Side-chain substitutions in a nanobody against an LYR family protein

The target was an NADH-ubiquinone oxidoreductase complex 1/LYR family protein from leotiomyceta.

Target sequence: MTTPQLRHQVIQIYKELLFLGREYPLGYQFFRERLHRAFASQAHVTDEAKIVDGIRRAEYVKKEIEAL

Starting nanobody, numbered sequentially along the chain: EVQLVESGGGVVQPGGSLRLSCAASGFTFSSYSMYWYRQAAGIERELIASIASDGSTAYVDSVKGRFTISRDNSENTMYLQMNSLRAEDTGLYYCAKPGDGYDDNSILALVGERVWGQGTLVTVSS

This is the structural model for those sequences.
Amino acid sequence: MTTPQLRHQVIQIYKELLFLGREYPLGYQFFRERLHRAFASQAHVTDEAKIVDGIRRAEYVKKEIEAL
Amino acid sequence: EVQLVESGGGVVQPGGSLRLSCAASGFTFSSYSMYWYRQAAGIERELIASIASDGSTAYVDSVKGRFTISRDNSENTMYLQMNSLRAEDTGLYYCAKPGDGYDDNSILALVGERVWGQGTLVTVSS
């Protein structure tokens, strides 16, 4: 798996989370701002193992939101 | 060891006010979002308000305009000012912290594991 393929996966999970966050109990604006902050704080990360781990954590968040 | 201690609960009449406090220790309070939840009898805990490390706040619709969350990072304390209280606000009120390491740069702050206080009881009755 290459770094461009990982970037694509990151973008896709980010979009999925934005969509799911529309149902977040504290409101979409709050969720979107917090999601953006979390992803932006990782923008400098180039280590593929850390990127994969970040994707895994984002998928966990997706499942938690779906269970709300 | 992380500790969260709620206080300020009590019995008030409808339309009354209470101010809850959450004293925190054992972690870098200023780096974390903090949350208020409440639990009525027979119901799961519900998230009602959040305050981020930068002081930004958010509320569920049922408390907007009536409740105000705030924090004092110098005293490691979060507050919930509750005005215009209604019978349906009755319940056990908890402060909550995201799990260890889930500061405001972590996506897990939004939904992940919570560390809970013991709760403080609010009863709104005539």
């Amino acid at each position: 798996m290459t770094t461009p393929q990982l970037r694509h996966q990151v973008i896709q999970i980010y979009k999925e989370l934005l969509f799911l966050g529309r149902e977040y109990p504290l409101g979409y604006q709050f969720f979107r701002e917090r999601l953006h902050r979390a992803f932006a704080s990782q923008a400098h990360v180039t280590d593929e193992a850390k990127i994969v781990d970040g994707i895994r954590r984002a998928e966990y968040v997706k499942k938690e939101i779906e269970a709300l | 060891e992380v500790q969260l201690v709620e206080s300020g609960g009590g019995v008030v009449q409808p339309g009354g006010s209470l101010r809850l406090s959450c004293a925190a220790s054992g972690f870098t309070f200023s780096s974390y979002s903090m949350y208020w939840y409440r639990q009525a009898a027979g119901i799961e805990r519900e998230l009602i308000a959040s305050i981020a490390s930068d002081g930004s706040t958010a509320y569920v619709d049922s408390v907007k305009g009536r409740f105000t969350i705030s924090r004092d990072n110098s005293e490691n304390t979060m507050y919930l000012q509750m005005n215009s209280l209604r019978a349906e606000d009755t319940g056990l009120y908890y402060c909550a912290k995201p799990g260890d390491g889930y500061d405001d740069n972590s996506i897990l702050a939004l939904v992940g594991e919570r560390v809970w206080g013991q709760g403080t009881l609010v009863t709104v009755s005539s």

No binding measurements enter this account; every structure and effect was predicted.

Carrying N105Y and V111Y in CDR3, the first design was predicted to bind more weakly than the starting nanobody, which remained the baseline. N105 had made a backbone hydrogen bond to target S41, and V111 had rested against target V61 and E64. Tyrosine may have been too bulky at either site, but the variant could not be placed reliably enough to tell.

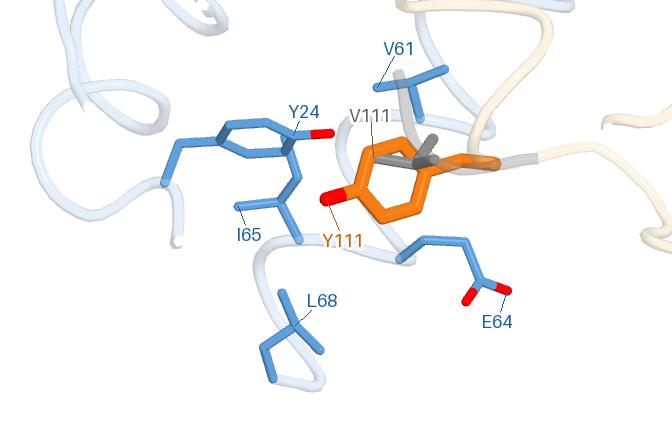
V111Y near target Y24, V61, E64 and I65, with the old side chain gray, the new one orange and target residues blue. The close-ups each come from a single predicted structure, whose polar contacts are dashed; some don't hold up in repeat predictions, and the text doesn't count them.

Predicted binding deteriorated after N105D, I107V and L108Y. In the baseline, I107 sat among target L35, F39, A58 and V61, while L108 lay against target R57 and Y60. Valine is a carbon shorter than isoleucine and may have filled that hydrophobic patch less well, although the new contacts were uncertain.

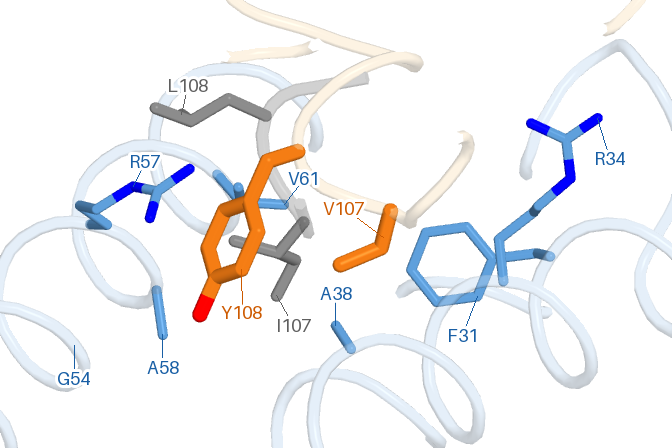
I107V and L108Y with target F31, A38, R57, A58 and V61.

The combination of S33E, N105T and L110Q was computed to be unfavorable. L110 had nestled against target Y24, F31 and R34, with a backbone hydrogen bond to Y24. No dependable structure emerged, but a polar glutamine plausibly suited those largely aromatic surroundings poorly. Any attraction between the binder's E33 and target R34 did not rescue the design.

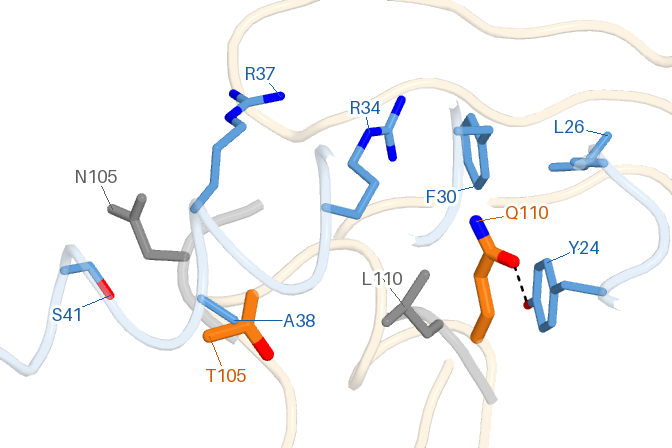
L110Q and N105T with target Y24, F30, R34, R37 and S41.

Together, G55D, I107V and V111L were predicted to be detrimental relative to the baseline. G55 had no lasting contact with the target, whereas I107 and V111 both touched target V61. The variant's placement was unresolved, yet the result suggested that even conservative changes of shape could disturb this packing.

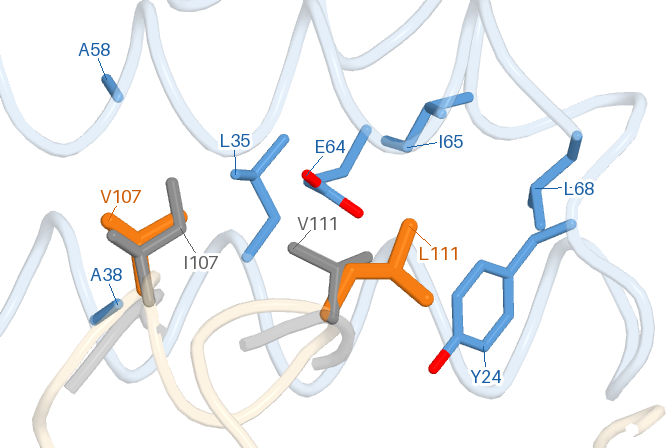
I107V and V111L with target Y24, L35, A58, E64 and I65.

Against the target, the S50L, D104F and G112A variant was expected to perform worse than the baseline. D104 had formed salt bridges with target R34 and R37, which phenylalanine cannot do. S50 had touched target F30, and G112 had only grazed target Y60. The lost charge was a plausible cause, with no trustworthy model to confirm it.

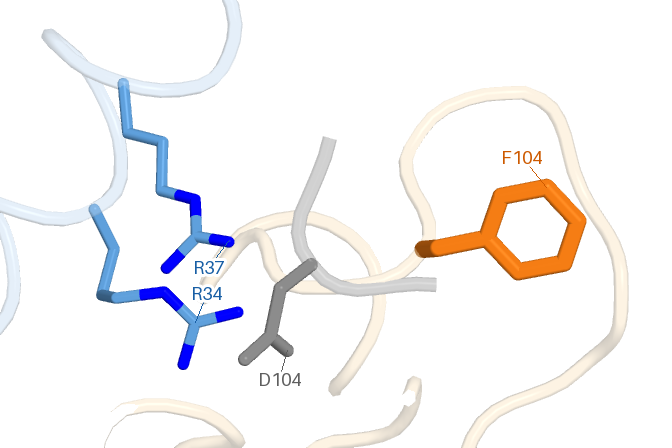
D104F beside target R34 and R37, with the variant overlaid on the earlier design's pose.

With I107L and A109S, the nanobody formed a stronger modelled interaction, and this design became the baseline. A109 had lacked a steady partner, but serine's hydroxyl hydrogen-bonded to target R34. L107 kept target L35 and V61 while exchanging F39 and A58 for A38. Nearby, L108 shifted from target R57 to V61, and L110 gained target F30. The new bond and repacking may have outweighed the loss of hydrogen bonds from S53 to target R37 and from N105 to target S41.

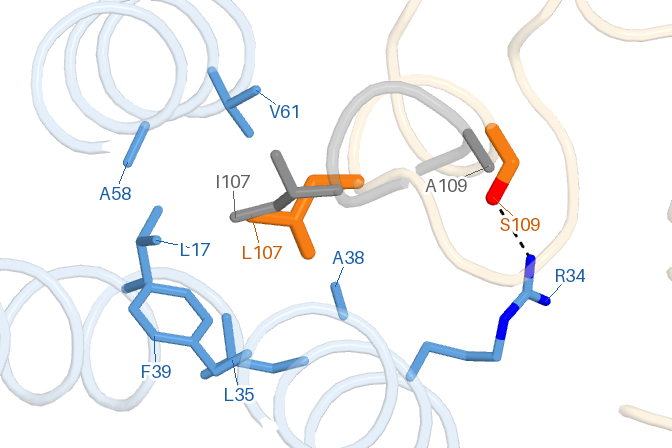
I107L and A109S with target R34, L35, A38, F39 and V61.

After S33T, Y35T and L108V, computed binding declined. In the new baseline, S33 hydrogen-bonded to target R34, Y35 brushed target L26 and R34, and L108 leaned on target Y60 and V61. The shorter valine may have fallen short of that helix, though the variant's own contacts could not be established.

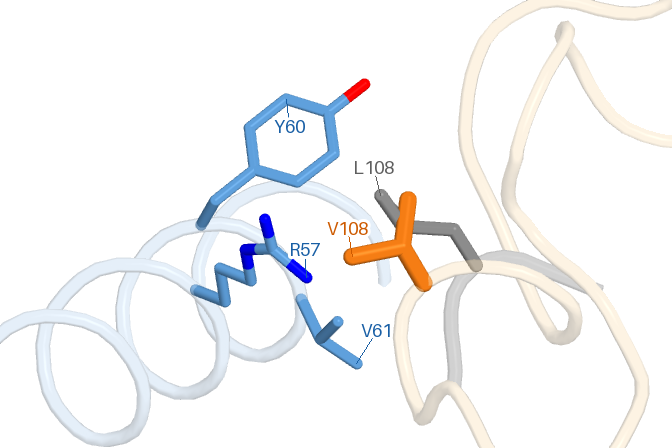
L108V with target R57, Y60 and V61.

S53M, Y59A and L110F came out as strongly unfavorable in the prediction. S53 and Y59 had been marginal to the interface, whereas L110 was surrounded by target Y24, F30, F31 and R34. A rigid ring may not have fitted where leucine did, despite being hydrophobic. Without a reliable complex, this remained an inference.

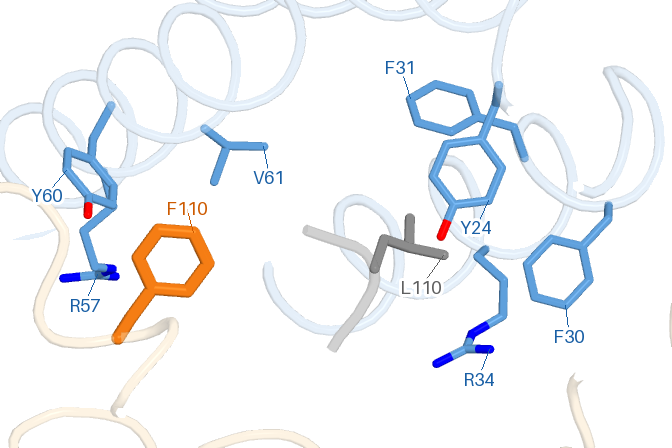
L110F among target Y24, F30, F31 and R34, with the variant overlaid on the earlier design's pose.

Relative to the baseline, L107G, L110Q and V111T were expected to be highly detrimental. L107 had contacted target L35, A38 and V61, L110 the aromatic cluster, and V111 target V61, E64 and I65. Removing one side chain and making the others polar probably stripped away much of the hydrophobic contact, and no clear binding arrangement emerged.

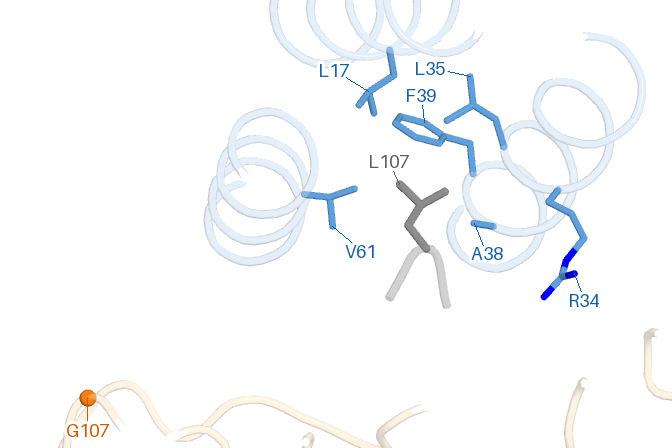
L107G with target L35, A38, F39 and V61, with the variant superimposed on the earlier design's pose.

The Y35N, A58S and D104Y variant performed far worse than the baseline in the calculations. The binder's A58 had touched target L26 and F30, and D104 had paired with target R34. The new geometry was uncertain, but the substitutions put a hydroxyl at a nonpolar contact and removed the salt bridge's negative charge, either of which could have been costly.

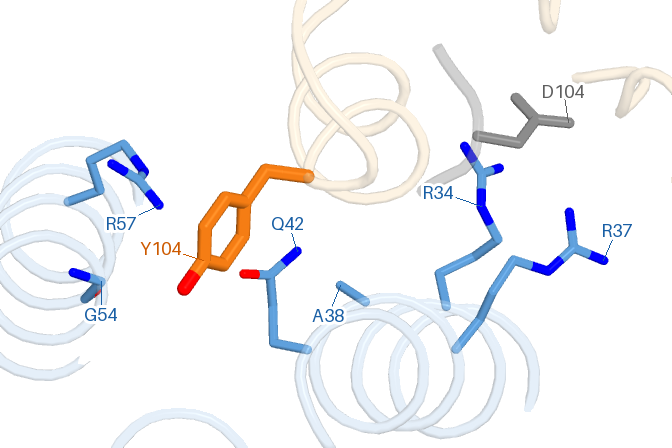
D104Y near target R34, R37 and A38, with the variant overlaid on the earlier design's pose.

Bearing N105I, L107V and L108F, the nanobody had a much weaker predicted interaction than the baseline. The original residues had met the target at S41, around L35, and at Y60 and V61, respectively. All the replacements were hydrophobic, so shape seemed to matter as well as greasiness, although their positions could not be trusted.

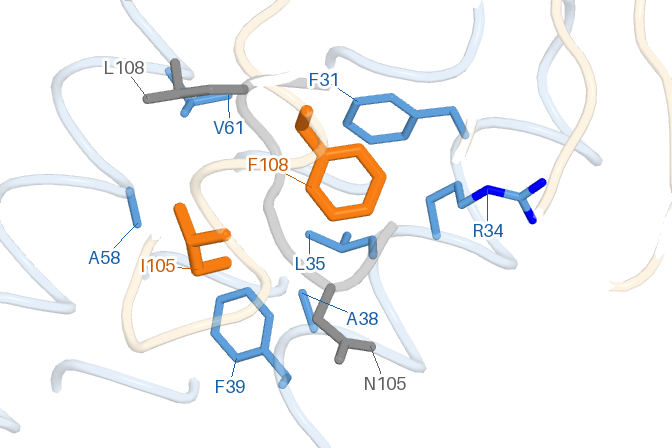
L108F and N105I with target F31, R34, L35, F39 and V61.

Modelled binding improved after S31D, S50L and A58F, which were all carried into the baseline. In CDR2, S50 had only skimmed target L26 and F30; leucine now packed against both, and F58 offered them a larger surface than alanine had. D31 found no steady partner. In CDR3, N105 gained target R37 and L107 gained target F39, while L107 and L108 lost target V61. Better coverage of the target's L26 and F30 was the likeliest explanation. S50L had also appeared in a weaker design, a reminder that a combined result does not judge each substitution.

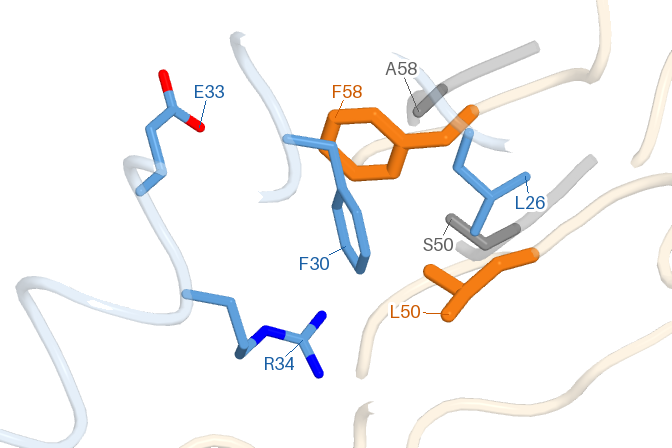
A58F and S50L with target L26, F30, E33 and R34.

The set L108D, L110I and V111M was computed to be very unfavorable. L108 had lain against target Y60, where aspartate would bring a charge that is costly to bury. The other substitutions altered branching beside target Y24 and F31 and length beside target V61. The variant had no well-defined placement to help separate these possibilities.

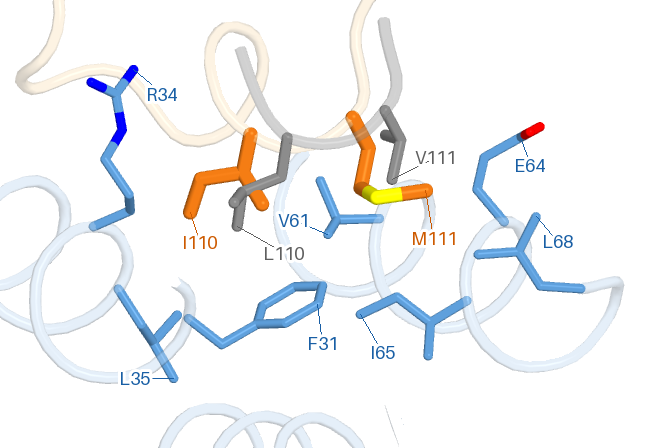
L110I and V111M with target F31, R34, V61, E64 and I65.

F58Y, L107Y and L108I were predicted to harm binding greatly relative to the baseline. F58 had covered target L26 and F30, L108 had touched target Y60, and L107 had fitted among target L35, A38, F39 and A58. That last site may have been too tight and nonpolar for tyrosine, though no credible structure showed it.

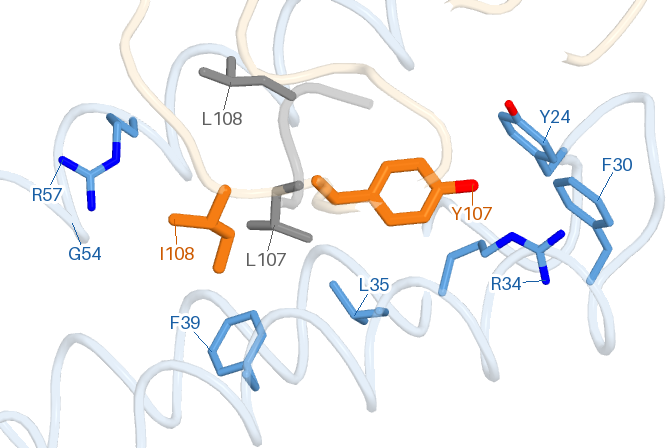
L107Y and L108I with target R34, L35, F39 and R57.

Against the target, the G99R, Y102D and L107I variant performed far better in the prediction and became the baseline. The restored isoleucine kept target L35, F39 and A58 and traded A38 for V61. L108 regained target R57, and N105 formed a hydrogen bond to target R37. Binder positions 99 and 102 had no steady target contact before or after. Their new charges may have influenced the loop's shape, but the contacts alone did not explain so large a gain.

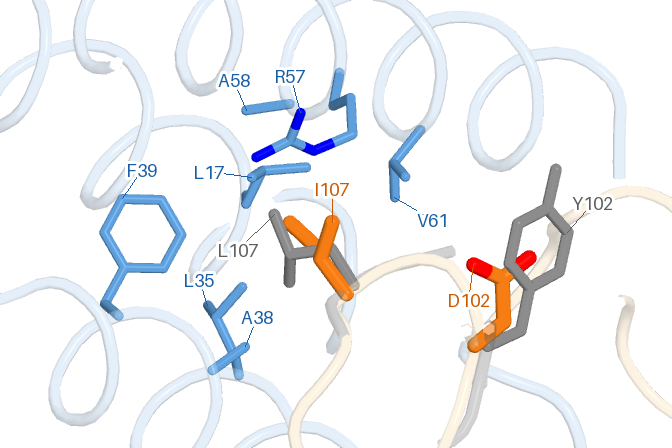
L107I and Y102D with target L35, F39, R57, A58 and V61.

Carrying S33D and E113K, the nanobody was predicted to bind more weakly than the baseline, which was retained. D33 replaced serine's hydrogen bond to target R34 with a salt bridge. However, D104 switched its salt bridge from target R34 to R37, and S109 and N105 lost their hydrogen bonds to those arginines. K113 lost glutamate's faint contact with target Y60. The added acid seemed to compete for an arginine that was already well paired.

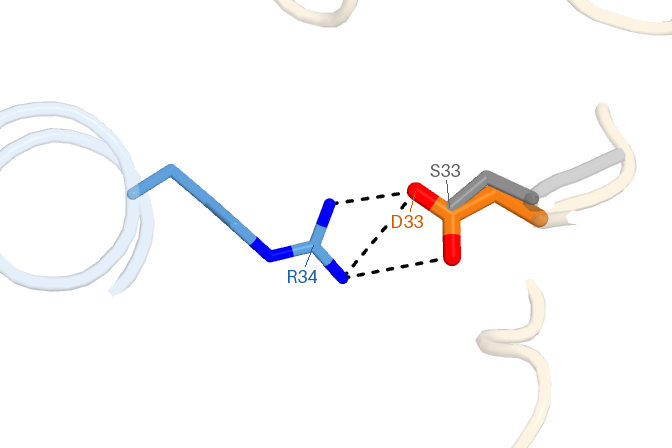
S33D beside target R34.

The best design overall combined S31D, S50L, A58F, G99R, Y102D and A109S, with I107 as in the original. It was predicted to bind far better than the starting nanobody, and its interface was modelled with moderate confidence.

Its sequence: EVQLVESGGGVVQPGGSLRLSCAASGFTFSDYSMYWYRQAAGIERELIALIASDGSTFYVDSVKGRFTISRDNSENTMYLQMNSLRAEDTGLYYCAKPRDGDDDNSILSLVGERVWGQGTLVTVSS

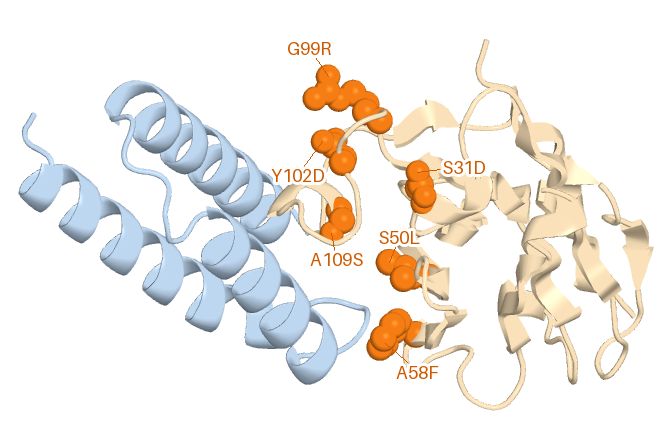
The whole final complex, with the target pale blue, the binder pale orange and side chains that differ from the start as orange spheres.

The predictions favored an aliphatic core in CDR3: I107 against target L35, F39, A58 and V61, L108 against target R57 and Y60, L110 against target Y24, F31 and R34, and V111 against target V61 and E64. Leucine was also accommodated at binder position 107. The target's L26 and F30 suited large nonpolar side chains, L50 and F58, flanked by framework L47 on target L26 and V60 on target P25. Target R34 was best served by one acid, D104, with small neutral hydrogen-bonding partners at S33 and S109, while N105 engaged target R37. The binder's R99 and D102 accompanied the largest gain without an evident interface role.

The predictions disfavored designs that shrank the CDR3 core, made it polar or aromatic, or reshaped L108, L110 or V111, as well as those that removed the charge of D104 or added a competing acid beside target R34. Because every design changed several residues, these preferences were firmer for the combinations than for any single substitution.